Engineer: How does a small helical binder grip a surface where exposed hydrophobic side chains sit among arginines and glutamates? It has to cover the greasy parts while accommodating the charges.

Analyst: That is the problem at this site on signal peptidase I from an Armatimonadota bacterium. Every structure and binding verdict here comes from computation, with no experiment behind it.

Engineer: The target sequence is: MRWRRWLYFAGAVLAVRALNPASIAVVEGHSMEPTLRNGQLFVVDRLRYRLAPVSRGDVIAFRHGHDIYVKRVVALGGETVWLLVRPATQSVELIEPPLVRPLRRATARHPSLGYLERQVVPQGHVFVVGDHRRVSYDSRDFGPVPLAAVSGRAYW

The starting minibinder, with 71 residues, is: SDLAEKLIKLLRELMRRLKEDDLKLIKRERRKSKSVGPDSVKEIIAKIKEEFEKIFKEMVEDLREEMEEEQ

Computed backbone of the complex, before any changes:
């Protein structure tokens, strides 16, 4: 009976190692300030999204190109986002839904503000934005992130 | 009214960001063109600030009207 407990324990240890359930990472950059600061340590939970779907408000680690990014999920697949596109200043702003109608009127009266663009997030994707919106490179720049690219949920 | 206050704060922050972007653009354009004097730049900056204040007030009024209609 006692040696069966050791086999059970050894099997559990091997299973945990094989699942690769978590990793430690370091924040590089200012895009998630004040939530995560440059040089801050955080944990990527790789199992979270095997157990439950991504939720709005989650901070996630994901692959984009050759890099790993950490951003906040602001919209899920099937949801609509509204973007204020300003070509003159080369900026894109995410607009809260209640502000969409007043801002549509304002851009009609004052075209120098830019124009509104409606975007439906594709199924199997999430729309991510950094908490420090002025400096963040995120879905406003490169579009929605496929769930397949998500490495896990960030904890700190 | 609690919701209205939150929306006005969000709108104020949005207008501030858009204004700062235009001000940065003006400073960048002045550095490219040496024919624009400092007094002309001050006038342009003042006009941008005034225009954003006008737009902000218009949007606040629009928000208040919409929220009153939903009651």
């Amino acid at each position: 009976m006692r040696w069966r407990r050791w086999l059970y324990f050894a099997g559990a240890v091997l299973a945990v190692r094989a699942l690769n359930p978590a990793s430690i990472a370091v924040v590089e950059g200012h895009s998630m300030e004040p939530t995560l600061r440059n040089g801050q340590l955080f944990v990527v939970d790789r199992l979270r999204y095997r157990l439950a779907p991504v939720s709005r408000g989650d901070v996630i680690a994901f692959r984009h190109g050759h890099d790993i990014y950490v951003k906040r999920v602001v919209a899920l697949g099937g949801e609509t986002v509204w973007l204020l596109v300003r070509p003159a200043t080369q900026s894109v702003e995410l607009i809260e839904p209640p502000l969409v109608r007043p801002l549509r009127r304002a851009t009609a009266r004052h075209p120098s503000l830019g124009y509104l663009e409606r975007q439906v997030v594709p199924q199997g994707h999430v729309f991510v934005v950094g908490d420090h919106r002025r400096v963040s490179y995120d879905s406003r720049d490169f579009g929605p992130v496929p769930l397949a690219a998500v490495s896990g949920r960030a904890y700190w | 009214s609690d919701l209205a206050e939150k929306l006005i704060k969000l709108l104020r922050e949005l207008m501030r960001r858009l204004k700062e972007d235009d001000l940065k653009l003006i400073k960048r354009e002045r550095r490219k063109s040496k024919s624009v004097g400092p007094d002309s730049v001050k006038e342009i900056i003042a006009k941008i600030k005034e225009e954003f204040e006008k737009i902000f007030k218009e949007m606040v009024e629009d928000l208040r009207e919409e929220m009153e209609e939903e009651q």

How do they meet?

Analyst: In the model, binder helix 1 lies along target Leu84, Arg86 and the stretch from Glu93 to Pro98. Binder helix 2 covers target Pro102, Leu103 and Leu113, with acidic side chains reaching nearby arginines. Each variant is compared with the parent, the best design so far.

Engineer: What does L18A do, in helix 1?

Analyst: It ranks far worse. Binder Leu18 rests against target Leu84 and Arg86, and its backbone hydrogen-bonds to Arg86. With alanine, no reliable binding arrangement emerges. Alanine keeps the backbone, so the missing hydrophobic bulk is the likely cause.

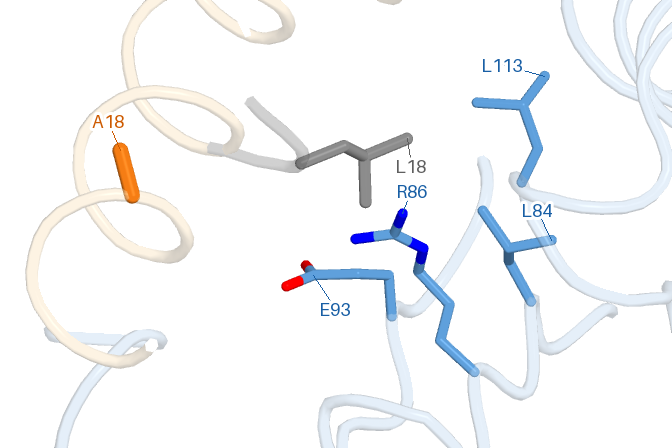
L18A overlaid on the parent's pose near target Leu84 and Arg86, with the old side chain gray, the new one orange and target residues blue. These views use one predicted model apiece and draw its polar contacts as dashes; the text goes by what most predictions agree on, which may be fewer bonds.

Engineer: And K6R/D21K/R30A, all in helix 1?

Analyst: That comes out ahead in the prediction and becomes the parent. Binder Asp21 touches target Thr89 but sits near the similarly charged Glu93. Lys21 lies against Thr89 and Ser91, while binder positions 6 and 30 make no lasting contact before or after. Relieved repulsion is plausible, though no edit is isolated.

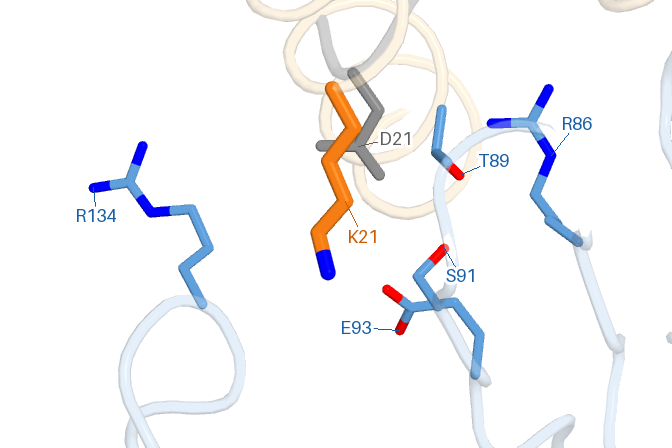
D21K beside target Thr89, Ser91 and Glu93.

Engineer: What about L14A/K21E/F52I, spanning both helices?

Analyst: It falls far behind in the prediction. In the parent, binder Leu14 covers target Glu93 and Ile95, and binder Phe52 meets target Leu113. The variant has no dependable placement. Shrinking those side chains could hurt, as could returning an acid near target Glu93.

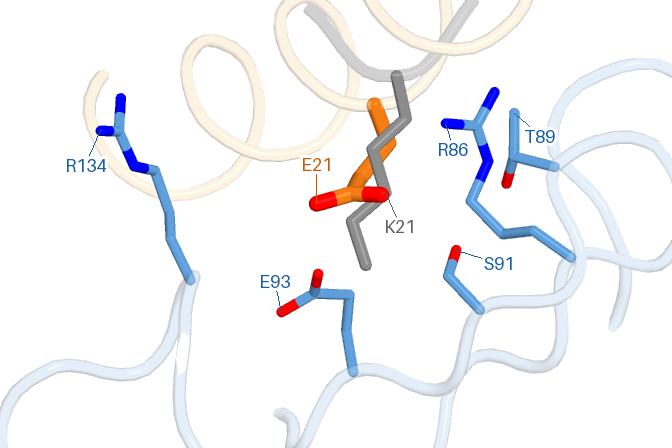
K21E with target Arg86, Thr89, Ser91 and Glu93.

Engineer: How does E13L/R17K fare, in helix 1?

Analyst: Far worse, with no convincing docking. Binder Glu13 only grazes target Arg134, whereas binder Arg17 lies against it and forms a salt bridge with target Glu93. Lysine keeps the charge but lacks the flat guanidinium group, which may matter, although Leu13 could also be responsible.

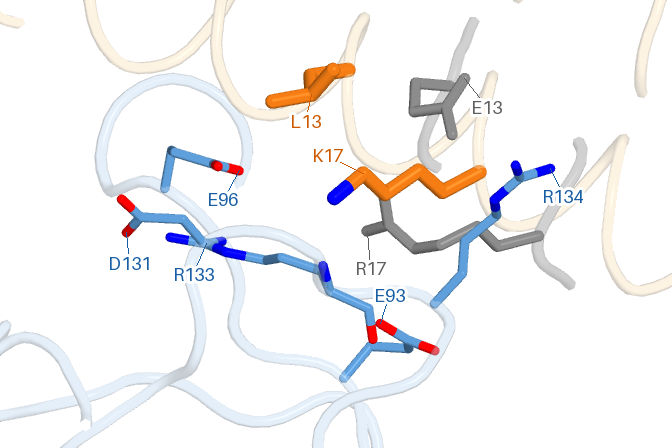
E13L/R17K overlaid on the parent's pose near target Glu93 and Arg134.

Engineer: And L14M/E51H?

Analyst: This also ranks far worse, and its placement is uncertain. Binder Glu51, in helix 2, has no regular target partner, so suspicion leans toward position 14. Flexible methionine may fit target Glu93 and Ile95 less well than branched leucine, but the edits aren't separated.

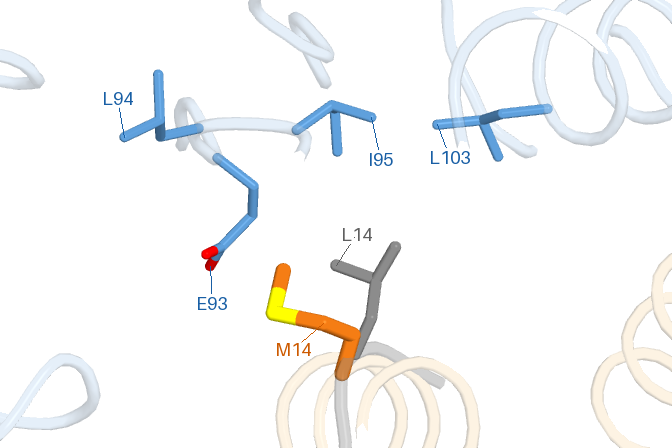
L14M overlaid on the parent's pose near target Glu93 and Ile95.

Engineer: What happens with D22E/F52H?

Analyst: The prediction puts it far behind and finds no settled complex. Binder Asp22, in helix 1, pairs with target Arg86, and glutamate moves that charge outward. Histidine puts a more polar ring where binder Phe52 meets target Leu113. Either could spoil the fit.

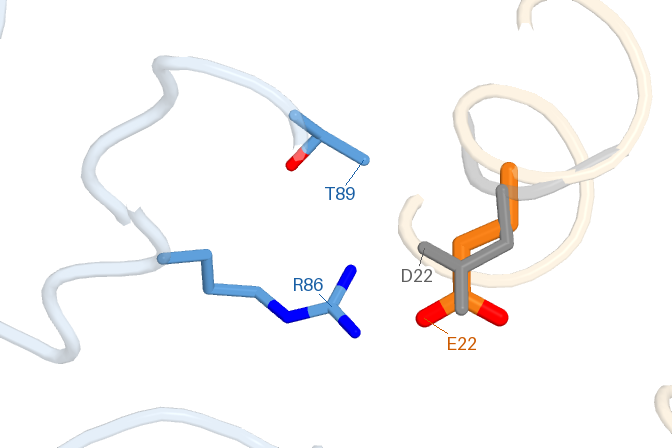
D22E overlaid on the parent's pose near target Arg86 and Thr89.

Engineer: Take E66Q, late in helix 2.

Analyst: It ranks far worse. Binder Glu66 forms a salt bridge with target Arg101. With glutamine the binder shifts, Gln66 merely brushes target Arg2, and binder Asp62 loses its bridge to target Arg109. This parent seems to rely on that charge to hold its position.

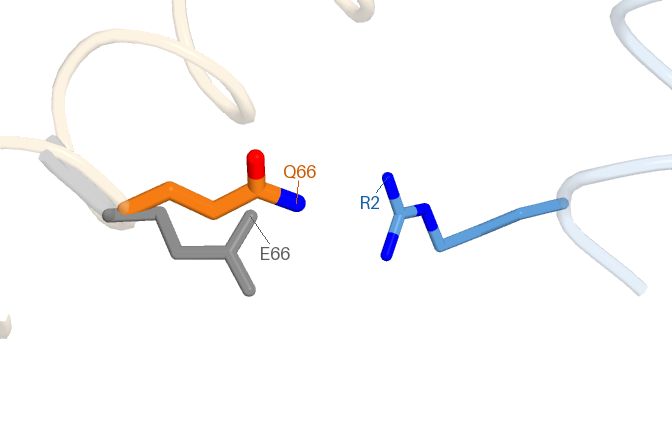
E66Q near target Arg2, with the old binder overlaid on the new pose.

Engineer: Back in helix 1, what about R16W/L18Q?

Analyst: It comes out far behind, without a trustworthy pose. Tryptophan removes binder Arg16's positive charge from beside target Arg134, but glutamine puts a polar amide where binder Leu18 meets target Leu84. That loss of hydrophobic packing would agree with the alanine result, though tryptophan may contribute.

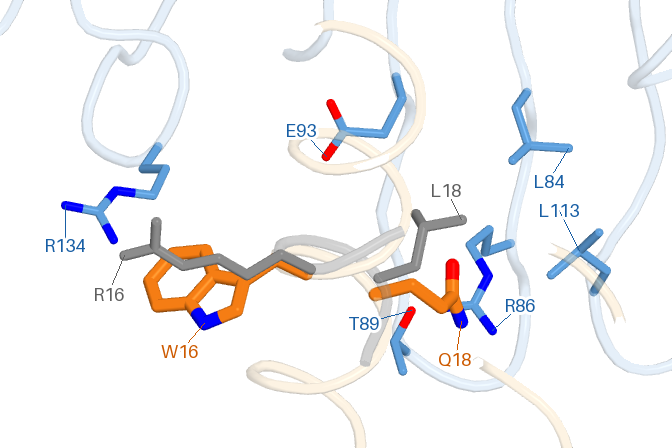
R16W/L18Q overlaid on the parent's pose near target Leu84, Arg86 and Arg134.

Engineer: What does D62E do, in helix 2?

Analyst: It ranks far worse. Binder Asp62 pairs with target Arg109, and with glutamate the model cannot place the binder reliably. The charge is unchanged and the side chain only one methylene longer, so this position appears sensitive to geometry.

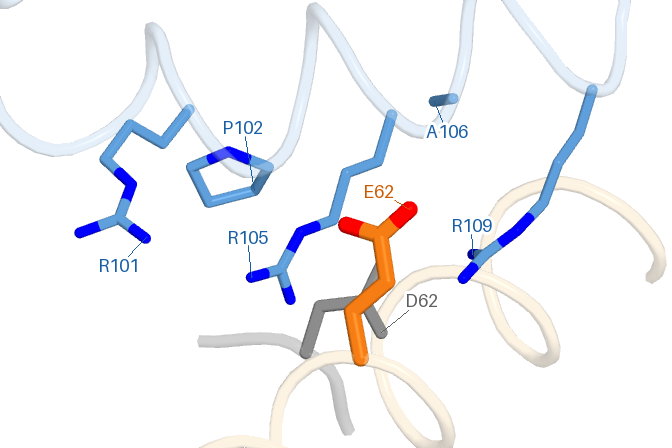
D62E overlaid on the parent's pose near target Arg105 and Arg109.

Engineer: And E13Y/L18W/L25V, along helix 1?

Analyst: Far behind in the prediction, with no clear binding mode. Binder Glu13 and Leu25 hardly reach the target, the latter near Ala88 and Thr89. Tryptophan may be too large for Leu18's place against target Leu84 and Arg86, but the other edits cloud that inference.

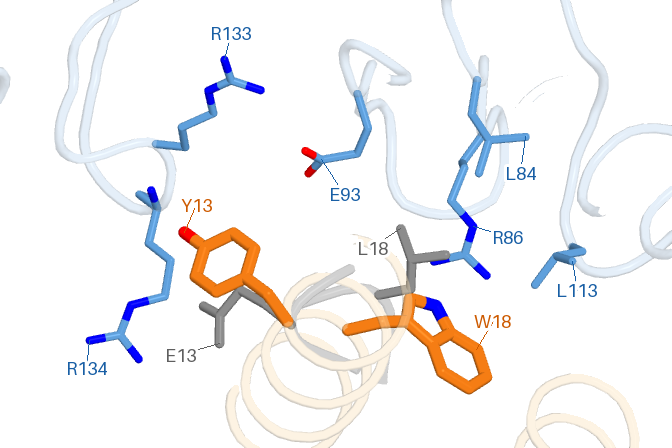
E13Y/L18W overlaid on the parent's pose near target Leu84, Arg86 and Arg134.

Engineer: How about R17Y?

Analyst: It ranks far worse, and the docking becomes uncertain. Tyrosine offers a flat face but cannot replace binder Arg17's salt bridge to target Glu93. Together with the lysine variant, this suggests that both arginine's charge and its shape count.

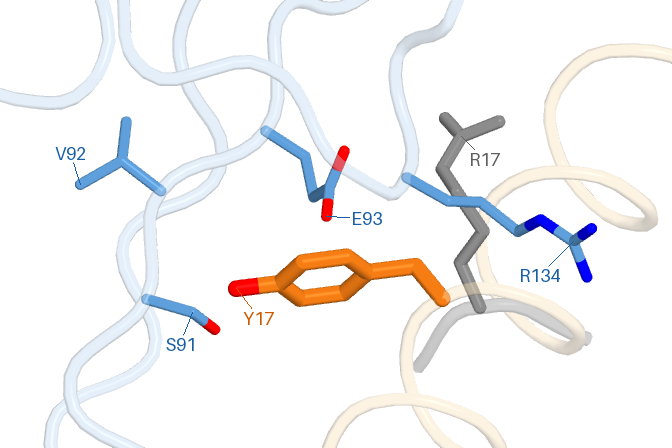
R17Y overlaid on the parent's pose near target Glu93 and Arg134.

Engineer: What about L10S, earlier in helix 1?

Analyst: It ranks better and is the new parent. Binder Leu10 leans on target Glu96, whereas serine hydrogen-bonds to it. Binder Arg6 now bridges to Glu96 too, while binder Leu11 gains contact with target Leu99, and binder Arg17 with target Arg133. A small hydroxyl probably suits that carboxylate and leaves its neighbors room.

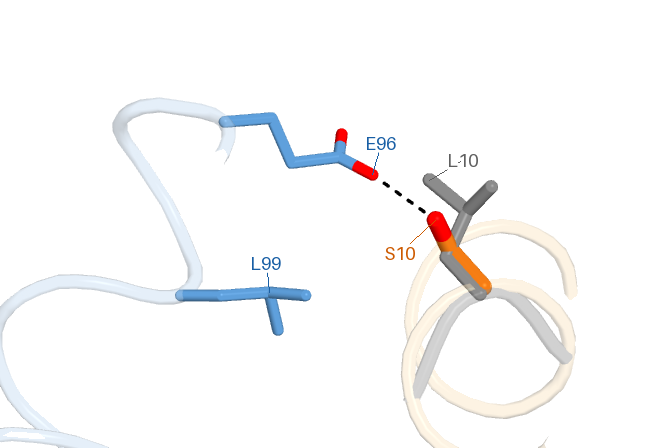
L10S beside target Glu96 and Leu99.

Engineer: And R6G/D22L/E58Q?

Analyst: That comes out behind. The edits remove salt bridges from binder Arg6 to target Glu96, binder Asp22 to target Arg86, and binder Glu58, in helix 2, to target Arg109. The binder docks differently, with Leu22 on target Val43, Gly6 grazing target Tyr8 and Gln58 unpartnered. Those bridges may collectively fix its position.

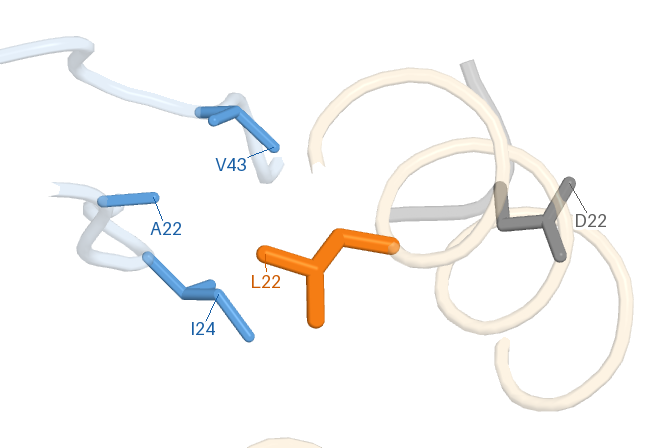
D22L near target Ala22, Ile24 and Val43, with the old binder overlaid on the new pose.

Engineer: What does E20L do, in helix 1?

Analyst: It ranks about level, so the parent stays. Binder Glu20 forms a salt bridge with target Arg134, which leucine scarcely reaches. That bridge apparently adds little.

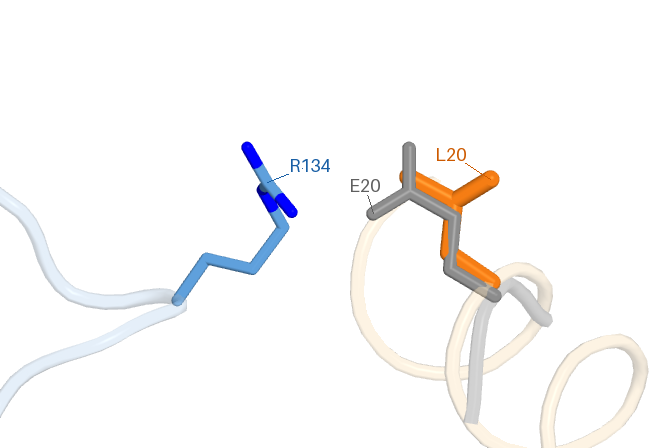
E20L beside target Arg134.

Engineer: And E20Q/K21Q?

Analyst: Again the prediction is about even, and the parent stays. Binder Gln20 hydrogen-bonds to target Arg134 in place of the bridge. Binder Gln21 keeps lysine's contact with target Thr89 and hydrogen-bonds to Arg86, Ser91 and Glu93. Position 21 therefore seems not to need a positive charge.

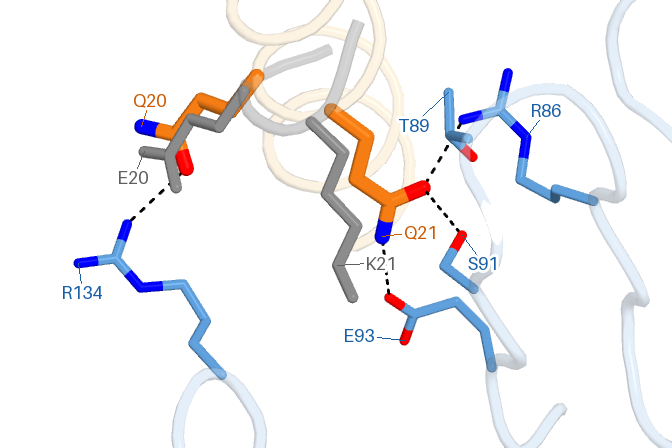
E20Q/K21Q with target Arg86, Ser91, Glu93 and Arg134.

Engineer: What about E20N/E58D/D62S?

Analyst: It ranks far worse, with no credible placement. Binder Glu58 engages target Arg109 and His110, and binder Asp62 now bridges to target Arg105 and Arg109. Shortening one acid and removing the other is the likelier cause, since position 20 tolerates other replacements.

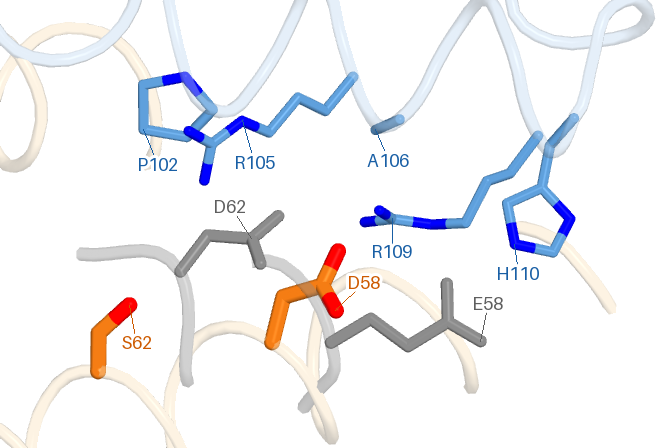
E58D/D62S overlaid on the parent's pose near target Arg105, Arg109 and His110.

Engineer: How does K54R fare, in helix 2?

Analyst: The ranking hardly moves, and the edit isn't kept. Either side chain only skims target His110, as suits a peripheral position.

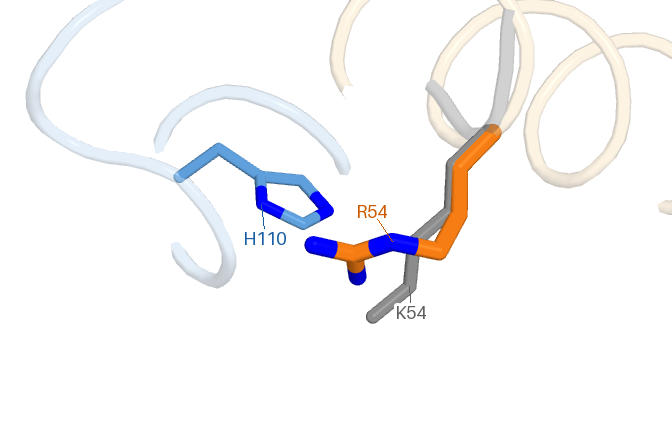
K54R beside target His110.

Engineer: And R16E/E66Q?

Analyst: It comes out ahead in the prediction and becomes the parent. Glutamate removes binder Arg16's like charge near target Arg134, though it hardly touches that residue. Binder Glu66 in the previous parent rests on target Arg101 and Pro102 without a salt bridge. Gln66 stays against Arg101 and hydrogen-bonds to the backbone of target Pro98, while binder Glu69 gains a bridge to Arg101.

E66Q alone ranks far worse on the earlier parent, so its effect probably depends on context. Ser10, Glu16 or both may make the difference, and neither edit here can claim the gain alone.

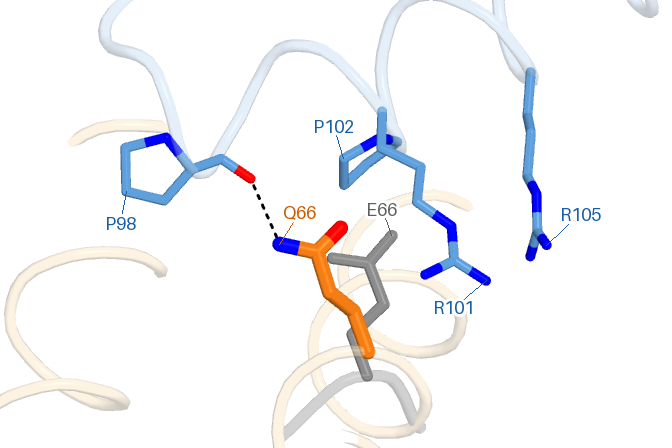
E66Q with target Pro98, Arg101 and Pro102.

Engineer: What about L3E/E20Q, in helix 1?

Analyst: It ranks about the same and isn't kept. Binder position 3 stays clear of the target either way. Gln20 gives up the bridge to target Arg134, which again looks dispensable.

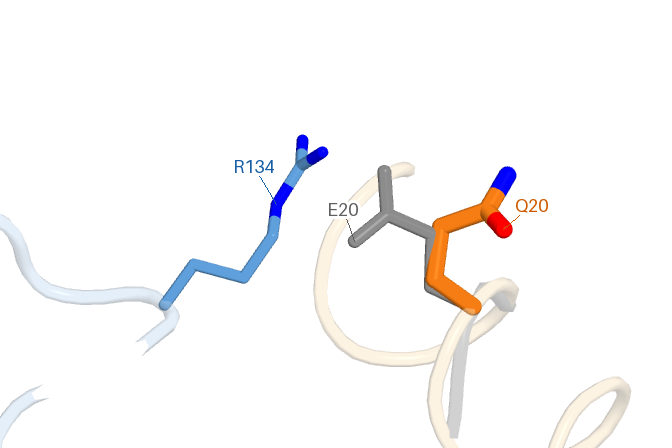
E20Q near target Arg134.

Engineer: Which design is best overall?

Analyst: The one carrying K6R/L10S/R16E/D21K/R30A/E66Q. It ranks far better than the start, with a confidently predicted interface.

Its sequence is: SDLAERLIKSLRELMERLKEKDLKLIKREARKSKSVGPDSVKEIIAKIKEEFEKIFKEMVEDLREQMEEEQ

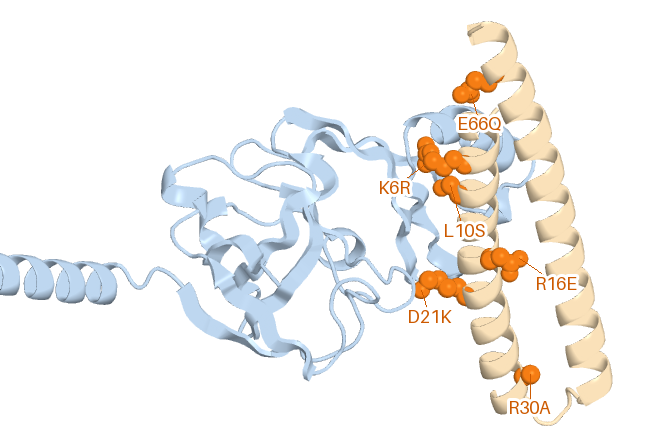
The final complex, target pale blue and binder pale orange, with side chains that differ from the start as orange spheres.

Engineer: So what does this target want from a binder?

Analyst: On helix 1, the predictions favor Leu18 against target Leu84 and Arg86, Arg17 paired with target Glu93, and a small hydroxyl at position 10, joined by Arg6, facing target Glu96. Lysine or glutamine suits position 21. Binder Leu14 and Asp22 look worth keeping, though they change only in combinations.

On helix 2, the favored design covers target Leu99, Pro102, Leu103 and Leu113 with hydrophobic side chains, including Phe52 and Met59. Binder Asp62 meets target Arg105 and Arg109, supported by Glu58. Gln66 is favored only in the later background, with binder Glu69 reaching target Arg101.

The predictions argue against shrinking Leu18, replacing Arg17 or lengthening Asp62, and more tentatively against like charges near target Glu93 and Arg134. Binder positions 3, 20 and 54 appear to leave room for variation.